# Reading an antibody interface with SdhE

The target is the FAD assembly factor SdhE from Halomonadaceae: MWELDLLLIPFLEHCFDHLDSEDQKAYRLLIEGEDQDLFAWLMRREQPEDPAFHRIVRLIQEHAENADNDPRRPV

The starting binder is an antibody Fv with a heavy and a light chain: VH: QVQLVQSGAEVKKPGSSVKVSCKASGYTFSADLVHWVRQAPGQGLEWMGIILASEGGIYYNQRFKGRVTITADESTSTAYMELSSLRSEDTAVYYCARNDLFDVSEVYWGQGTLVTVSS VL: DIVMTQTPLSLSVTPGQPASISCRSSQSLVGYQDENYLHWYLQKPGQSPQLLIYKASNRASGVPDRFSGSGSGTDFTLKISRVEAEDVGVYYCMQSVEIPFTFGQGTKLEIK

Backbone model:
Amino acid sequence: MWELDLLLIPFLEHCFDHLDSEDQKAYRLLIEGEDQDLFAWLMRREQPEDPAFHRIVRLIQEHAENADNDPRRPV
Amino acid sequence: QVQLVQSGAEVKKPGSSVKVSCKASGYTFSADLVHWVRQAPGQGLEWMGIILASEGGIYYNQRFKGRVTITADESTSTAYMELSSLRSEDTAVYYCARNDLFDVSEVYWGQGTLVTVSS
Amino acid sequence: DIVMTQTPLSLSVTPGQPASISCRSSQSLVGYQDENYLHWYLQKPGQSPQLLIYKASNRASGVPDRFSGSGSGTDFTLKISRVEAEDVGVYYCMQSVEIPFTFGQGTKLEIK
């Protein structure tokens, strides 16, 4: 999916090496899963059932978002 | 209201470069995806590439690879497209378009920038 | 690259009559969650393109209900139930399932 590549490749290039070993392990497991599930989690349509993915999914979302334009921020 | 304002029309000589800007005002999307699309006179639309403005990935149409550079300055809500080694067939109106990566239902377009390449 | 083919390339319609535009892709446009990533744009004379229909059948905000989209896979249709003078312009289909994104050639709609 080109959408996933736009999210995951920049995160790998800019953030991955600064993660602790648990987060790096979570990332590696995350990208081996189904693209449909992963994109649903990143779109905030679903949450992963495995709590081990909660933090890494949030970190990827935050990297892709401009903090000033976050749709969840109060107006 | 959201507005996309592009830089003004330019006249260029063959072999030179042009850099078109696209500034958003009002709300912008949090996962701000910026497309560049061109339209030669009397012709259809041609997609040039995209950038995710928050230091996300970039994709270029391979037809333009090596001549197109797309960048974004998140602090000014401005994206740029630079086209190098200009030829007469690059004469076109250049548009930016923006939407949220996660929401294709709302797309905003700039007013277009005419770039004329002539001797 | 996915080739997008529109028919007809030109359409002349009496006001109040229906219009129909076809878009055919060289590959399936089915993507995430089995949705069709086919979009319709209208470019009115002297204006930038504007989104009419996204994901084959969903009207964009502010688009009148006389516009409708249908189809799946490789065959798609835009319909205007009653053409009005403000509908003149060039209609483009566009796919966003695969890089590079590609447009159809356009269909020019004119009032007869």

The site is largely helical. In the starting design, target Trp2 meets residues from both antibody chains. Target Leu7, Phe39 and Met43 offer a nonpolar surface to CDR-H3 and CDR-L1, while the stretch from target Ala64 to Asn69 lies along CDR-H1 and CDR-H2.

Numbering is sequential along each chain. All structures and binding outcomes here are computed predictions rather than measurements. Each round tests a mutation against the reference, the best design so far.

## Round 1: light p.Tyr32Leu

Q: Light Tyr32 in CDR-L1 touches target Met1, Gln36, Phe39, Ala40 and Met43, and hydrogen-bonds to the Ala40 backbone. Would you expect leucine to destabilise the complex?

A: No, the complex is predicted to be stabilised, and this becomes the reference. Leucine contacts target Met1, Asp35, Gln36 and Phe39, and heavy Phe102 gains target Arg44 and Gln61. A wholly nonpolar side chain may suit this patch better, even without the old hydrogen bond.

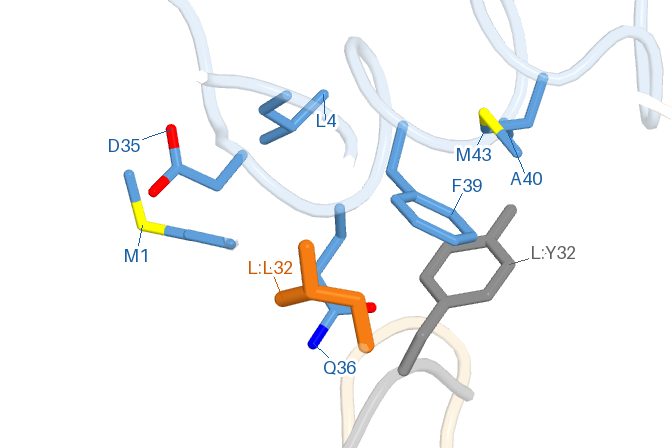
Light p.Tyr32Leu, with the old side chain gray, the new one orange, and target residues including Met1, Gln36 and Phe39 blue. Each close-up shows one of several predicted models, with close polar atoms joined by dashes; some don't hold up in repeat predictions, and the text doesn't count them.

## Round 2: heavy p.Leu33Trp

Q: Heavy Leu33 in CDR-H1 rests against target Trp2. Does tryptophan damage binding?

A: It does; predicted binding suffers greatly. No reliable bound structure emerges, but a second bulky indole plausibly crowds target Trp2.

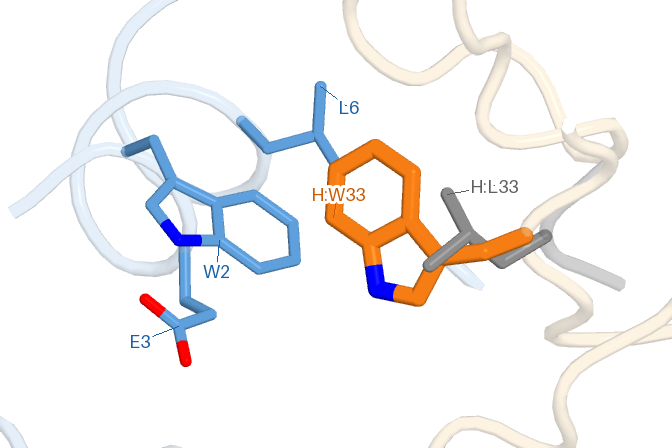
Heavy p.Leu33Trp overlaid on the earlier pose, near target Trp2, Glu3 and Leu6.

## Round 3: light p.Phe101Tyr

Q: Light Phe101 in CDR-L3 also touches target Trp2. With tyrosine, would the binder hold on more firmly?

A: No, far less firmly in the model, which cannot place the binder with confidence. The added hydroxyl may be buried without a partner.

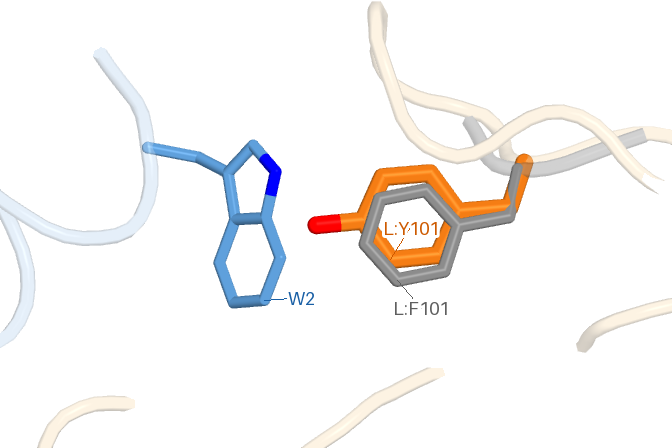
Light p.Phe101Tyr overlaid on the earlier pose, beside target Trp2.

## Round 4: heavy p.Leu101Val

Q: Heavy Leu101 in CDR-H3 lies against target Leu7 and Met43. Would you expect valine to destabilise the complex?

A: Yes, severe destabilisation is predicted, and the pose is uncertain. Valine is also nonpolar, but probably too short to fill the same space.

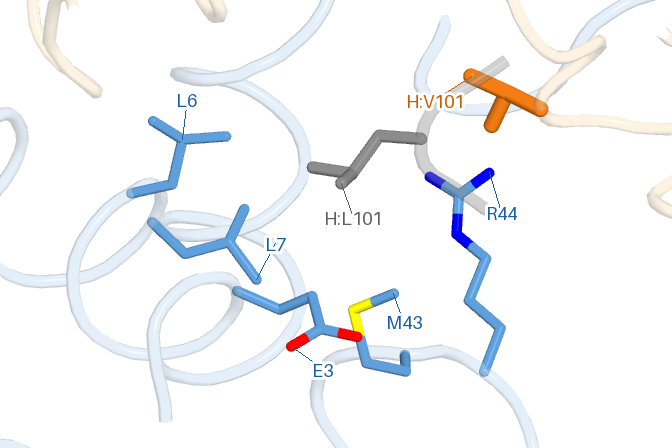
Heavy p.Leu101Val overlaid on the earlier pose, near target Leu7 and Met43.

## Round 5: heavy p.Phe29Gln

Q: Heavy Phe29 in CDR-H1 only grazes target Asn66. Does glutamine damage binding?

A: It does; computed binding falls sharply, with no dependable pose. So slight a contact cannot explain this. The ring may instead anchor its own loop.

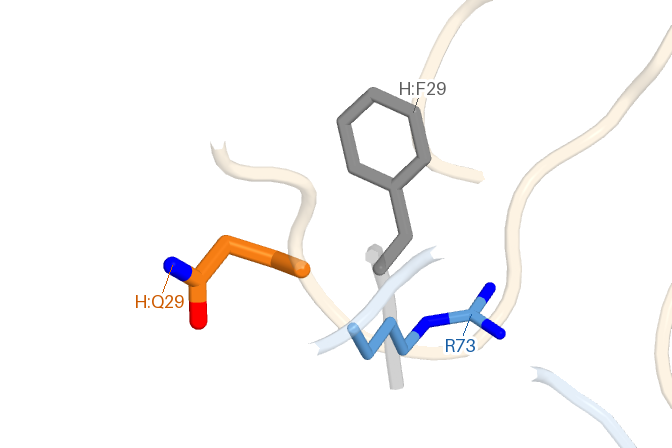
Heavy p.Phe29Gln, shown with target Arg73.

## Round 6: heavy p.Tyr59Gly

Q: Heavy Tyr59 in CDR-H2 leans on target Trp2 and Leu6. Would glycine give a firmer hold?

A: No, a much weaker hold is predicted, and the geometry is unresolved. Glycine removes the whole packing surface and may loosen the backbone.

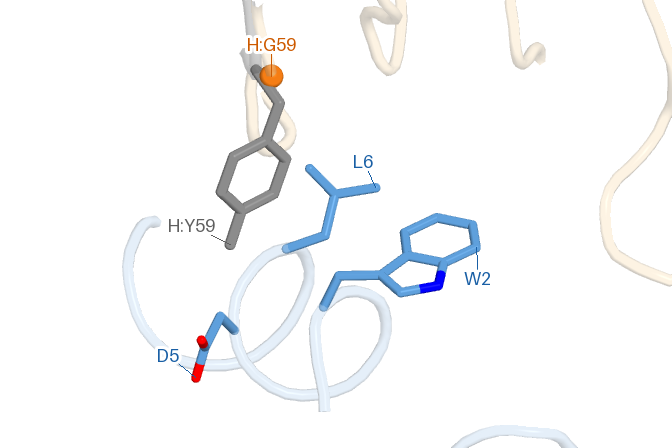
Heavy p.Tyr59Gly overlaid on the earlier pose, near target Trp2, Asp5 and Leu6.

## Round 7: heavy p.Phe102Met

Q: Heavy Phe102 in CDR-H3 contacts target Leu7, Met43, Arg44 and Gln61. Would you expect methionine to destabilise the complex?

A: Yes, the modelled complex is far less stable and has no trustworthy arrangement. A flexible chain probably cannot replace the broad, rigid ring.

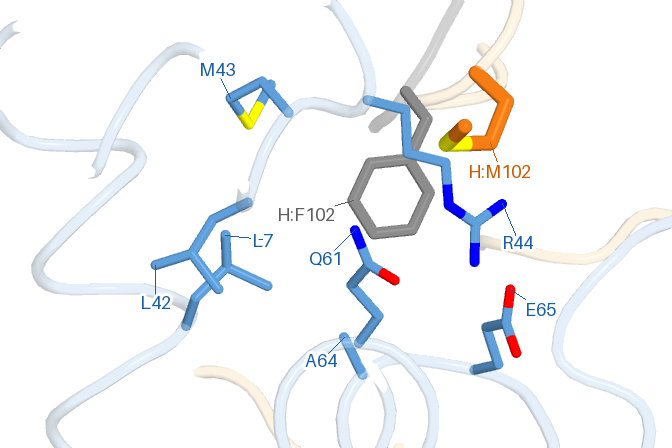
Heavy p.Phe102Met overlaid on the earlier pose, among target Leu7, Met43, Arg44 and Gln61.

## Round 8: heavy p.Tyr27Thr

Q: Heavy Tyr27 in CDR-H1 makes no consistent contact with the target. Does threonine harm binding?

A: It does; predicted binding suffers badly, and the binder's placement is unclear. Contacts offer no explanation, though this ring too may support the loop.

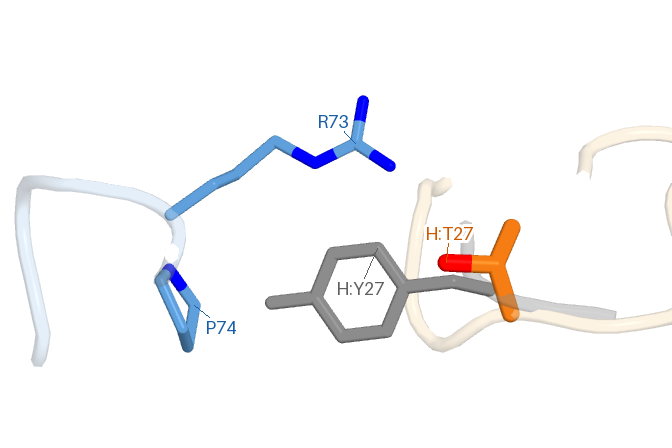
Heavy p.Tyr27Thr overlaid on the earlier pose, with target Arg73 and Pro74.

## Round 9: heavy p.Glu55Asn

Q: Heavy Glu55 in CDR-H2 brushes target Pro10, His14 and His63. With asparagine, would the binder hold on more firmly?

A: Yes, a firmer hold is predicted, and the mutation joins the reference. Asparagine hydrogen-bonds to the backbone of target Leu6 and settles against target Pro10, His63 and Ala64. The shorter, neutral amide probably helps because it can donate a hydrogen bond, which a carboxylate cannot.

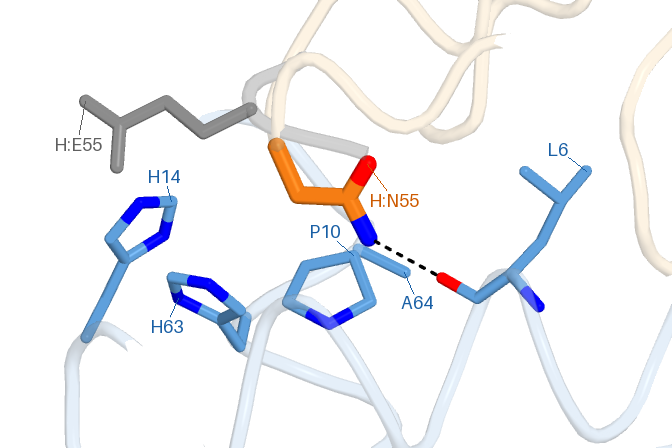
Heavy p.Glu55Asn among target Leu6, Pro10, His14, His63 and Ala64.

## Round 10: heavy p.Ser30Gly

Q: Heavy Ser30 in CDR-H1 shares a backbone-to-backbone hydrogen bond with target Asn66. Would you expect glycine to destabilise the complex?

A: No, predicted stability stays about the same, and the reference keeps serine. The bond needs no side chain and survives, which probably explains the tolerance.

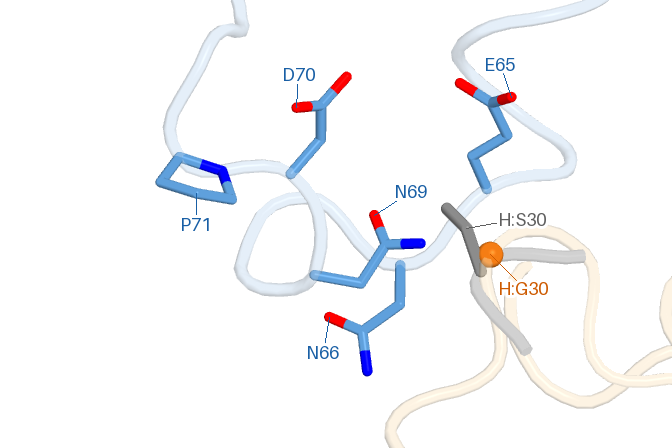
Heavy p.Ser30Gly near target Glu65, Asn66 and Asp70.

## Round 11: light p.Asp34Gly

Q: Light Asp34 in CDR-L1 has no lasting partner on the target. Does glycine damage binding here?

A: It does; computed binding drops steeply, leaving no credible pose. Target contacts do not account for this, but glycine may make the loop too mobile.

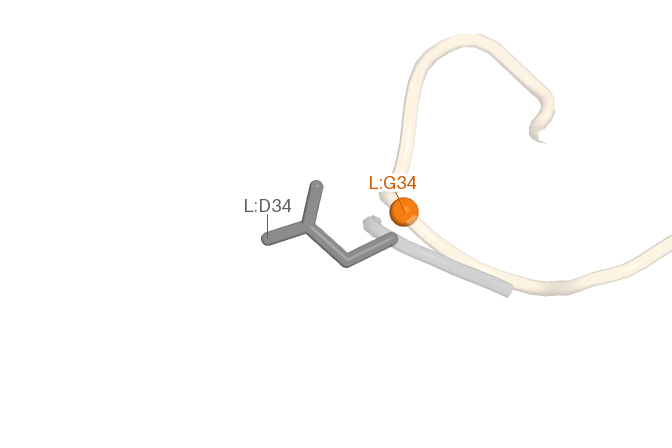
Light p.Asp34Gly overlaid on the earlier pose, with no target residue close enough to draw.

## Round 12: heavy p.Gly57Met

Q: Heavy Gly57 in CDR-H2 skims target Leu6 and Pro10. Would methionine tighten the hold?

A: No, the predicted hold is far weaker, and new contacts cannot be assigned. There may be no room for a side chain, or the loop may need glycine's backbone angles.

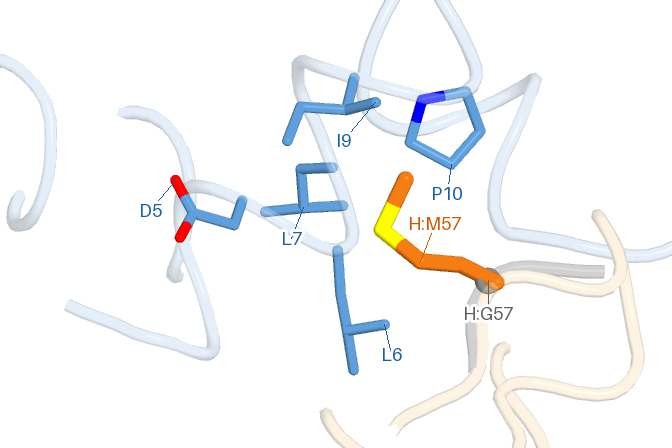
Heavy p.Gly57Met overlaid on the earlier pose, near target Leu6 and Pro10.

## Round 13: light p.Tyr37His

Q: Light Tyr37 in CDR-L1 sits against target Met1 and Glu3. Would you expect histidine to destabilise the complex?

A: No, modelled stability is about level, and the reference stands. Histidine only just reaches target Glu3, suggesting that the tyrosine's packing contributes little.

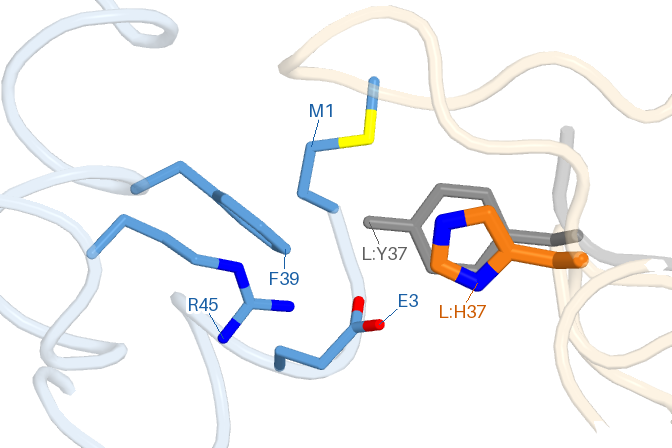
Light p.Tyr37His near target Met1 and Glu3.

## Round 14: light p.Leu32Phe

Q: Light Leu32 touches target Met1, Asp35, Gln36 and Phe39. Does phenylalanine damage binding?

A: It doesn't; predicted binding is about the same, and leucine stays. Phenylalanine contacts target Met1, Gln36, Phe39, Ala40 and Met43, as the starting tyrosine does. This suggests that tyrosine's drawback is its hydroxyl rather than its ring.

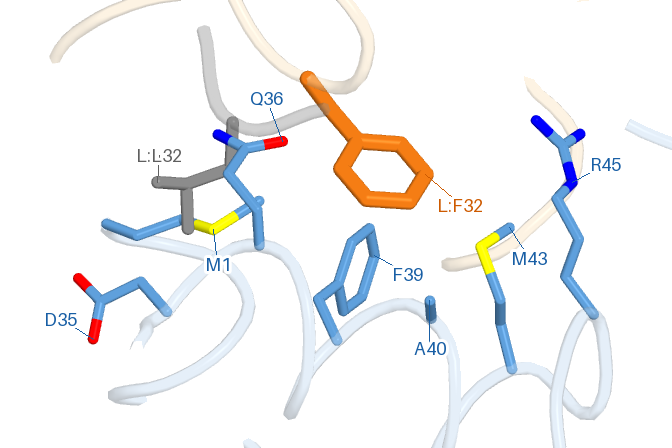
Light p.Leu32Phe among target Met1, Gln36, Phe39, Ala40 and Met43.

## Round 15: light p.Ile99Phe

Q: Light Ile99 in CDR-L3 borders target Trp2. With phenylalanine, would the binder hold on more firmly?

A: Yes, more firmly in the model, making this the reference. Phenylalanine keeps the contact with target Trp2, while heavy Ile50 and Tyr59 lose theirs and heavy Leu101 gains target Glu3. Packing between aromatic rings may outweigh the losses.

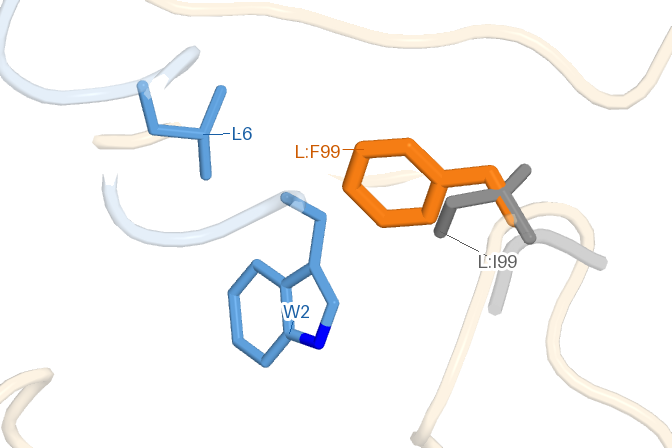
Light p.Ile99Phe beside target Trp2 and Leu6.

## Round 16: heavy p.Phe102Tyr

Q: Heavy Phe102 now meets target Met43, Arg44 and Gln61. Would you expect tyrosine to destabilise the complex?

A: No, computed stability hardly changes, so the reference keeps phenylalanine. Tyrosine retains target Met43 and Arg44 and hydrogen-bonds to target Glu65, while light-chain bonds to target Gln36 disappear. Given methionine's result, the ring seems to be what matters.

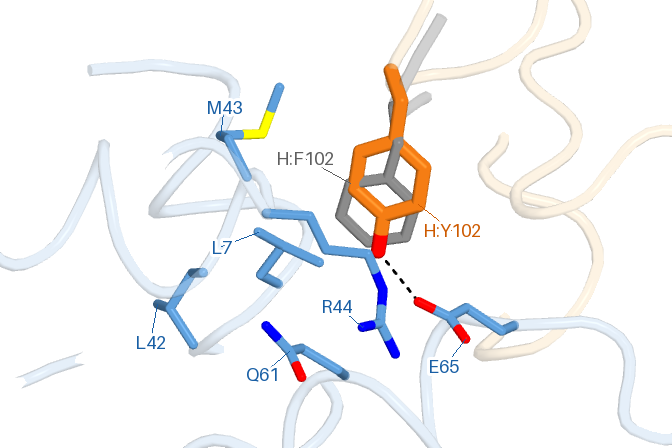
Heavy p.Phe102Tyr near target Met43, Arg44 and Glu65.

## Round 17: light p.Glu35Asp

Q: Light Glu35 in CDR-L1 forms a salt bridge with target Arg45. Does aspartate damage binding?

A: It does; predicted binding suffers, and glutamate stays. The bridge persists, but light Leu32 and Gln33 lose hydrogen bonds to target Gln36, and light Tyr37 loses target Met1. The shorter side chain may pull the loop out of position.

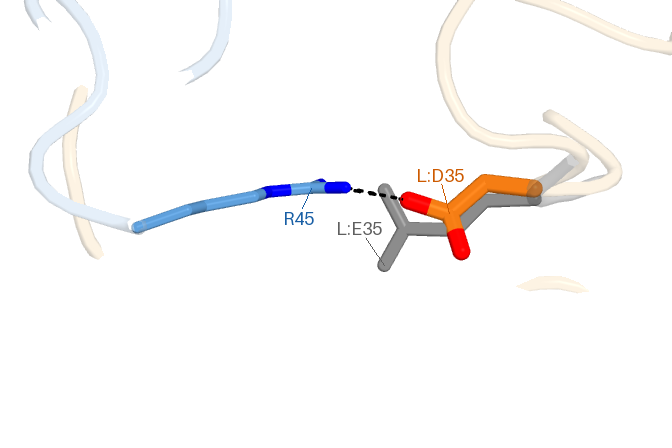
Light p.Glu35Asp beside target Arg45.

## What this target wants from a binder

The best design carries light p.Tyr32Leu + heavy p.Glu55Asn + light p.Ile99Phe. Its interface is modelled with confidence, and its predicted binding is far better than that of the start.

Final sequence: VH: QVQLVQSGAEVKKPGSSVKVSCKASGYTFSADLVHWVRQAPGQGLEWMGIILASNGGIYYNQRFKGRVTITADESTSTAYMELSSLRSEDTAVYYCARNDLFDVSEVYWGQGTLVTVSS VL: DIVMTQTPLSLSVTPGQPASISCRSSQSLVGLQDENYLHWYLQKPGQSPQLLIYKASNRASGVPDRFSGSGSGTDFTLKISRVEAEDVGVYYCMQSVEFPFTFGQGTKLEIK

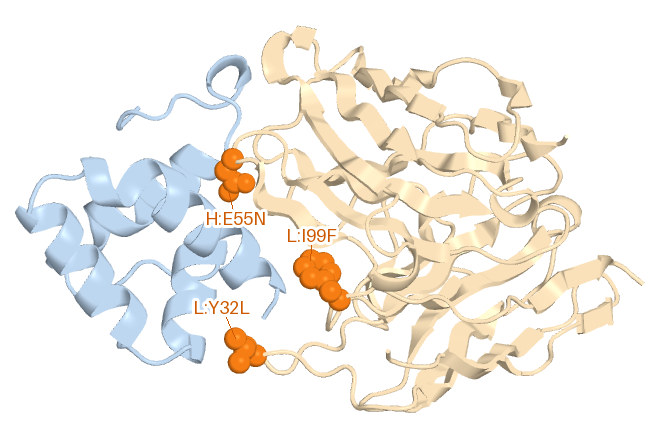
The final complex, with the target pale blue, the binder pale orange and the side chains that differ from the start as orange spheres.

The predictions favor a close, nonpolar enclosure for target Trp2, with leucine at heavy 33 and phenylalanine at light 99 and 101. Around target Phe39 and Met43, they favor leucine or phenylalanine at light 32, leucine at heavy 101 and an aromatic ring at heavy 102. For polar contacts, they prefer asparagine at heavy 55, facing the target Leu6 backbone, and glutamate's full reach from light 35 to target Arg45.

They weigh against a bulky indole at heavy 33, a hydroxyl on the ring at light 32 or 101, trimming heavy Tyr59 or Leu101, and a long side chain at heavy 57. They also favor keeping heavy Tyr27, heavy Phe29 and light Asp34, which scarcely meet the target but may shape the loops that do.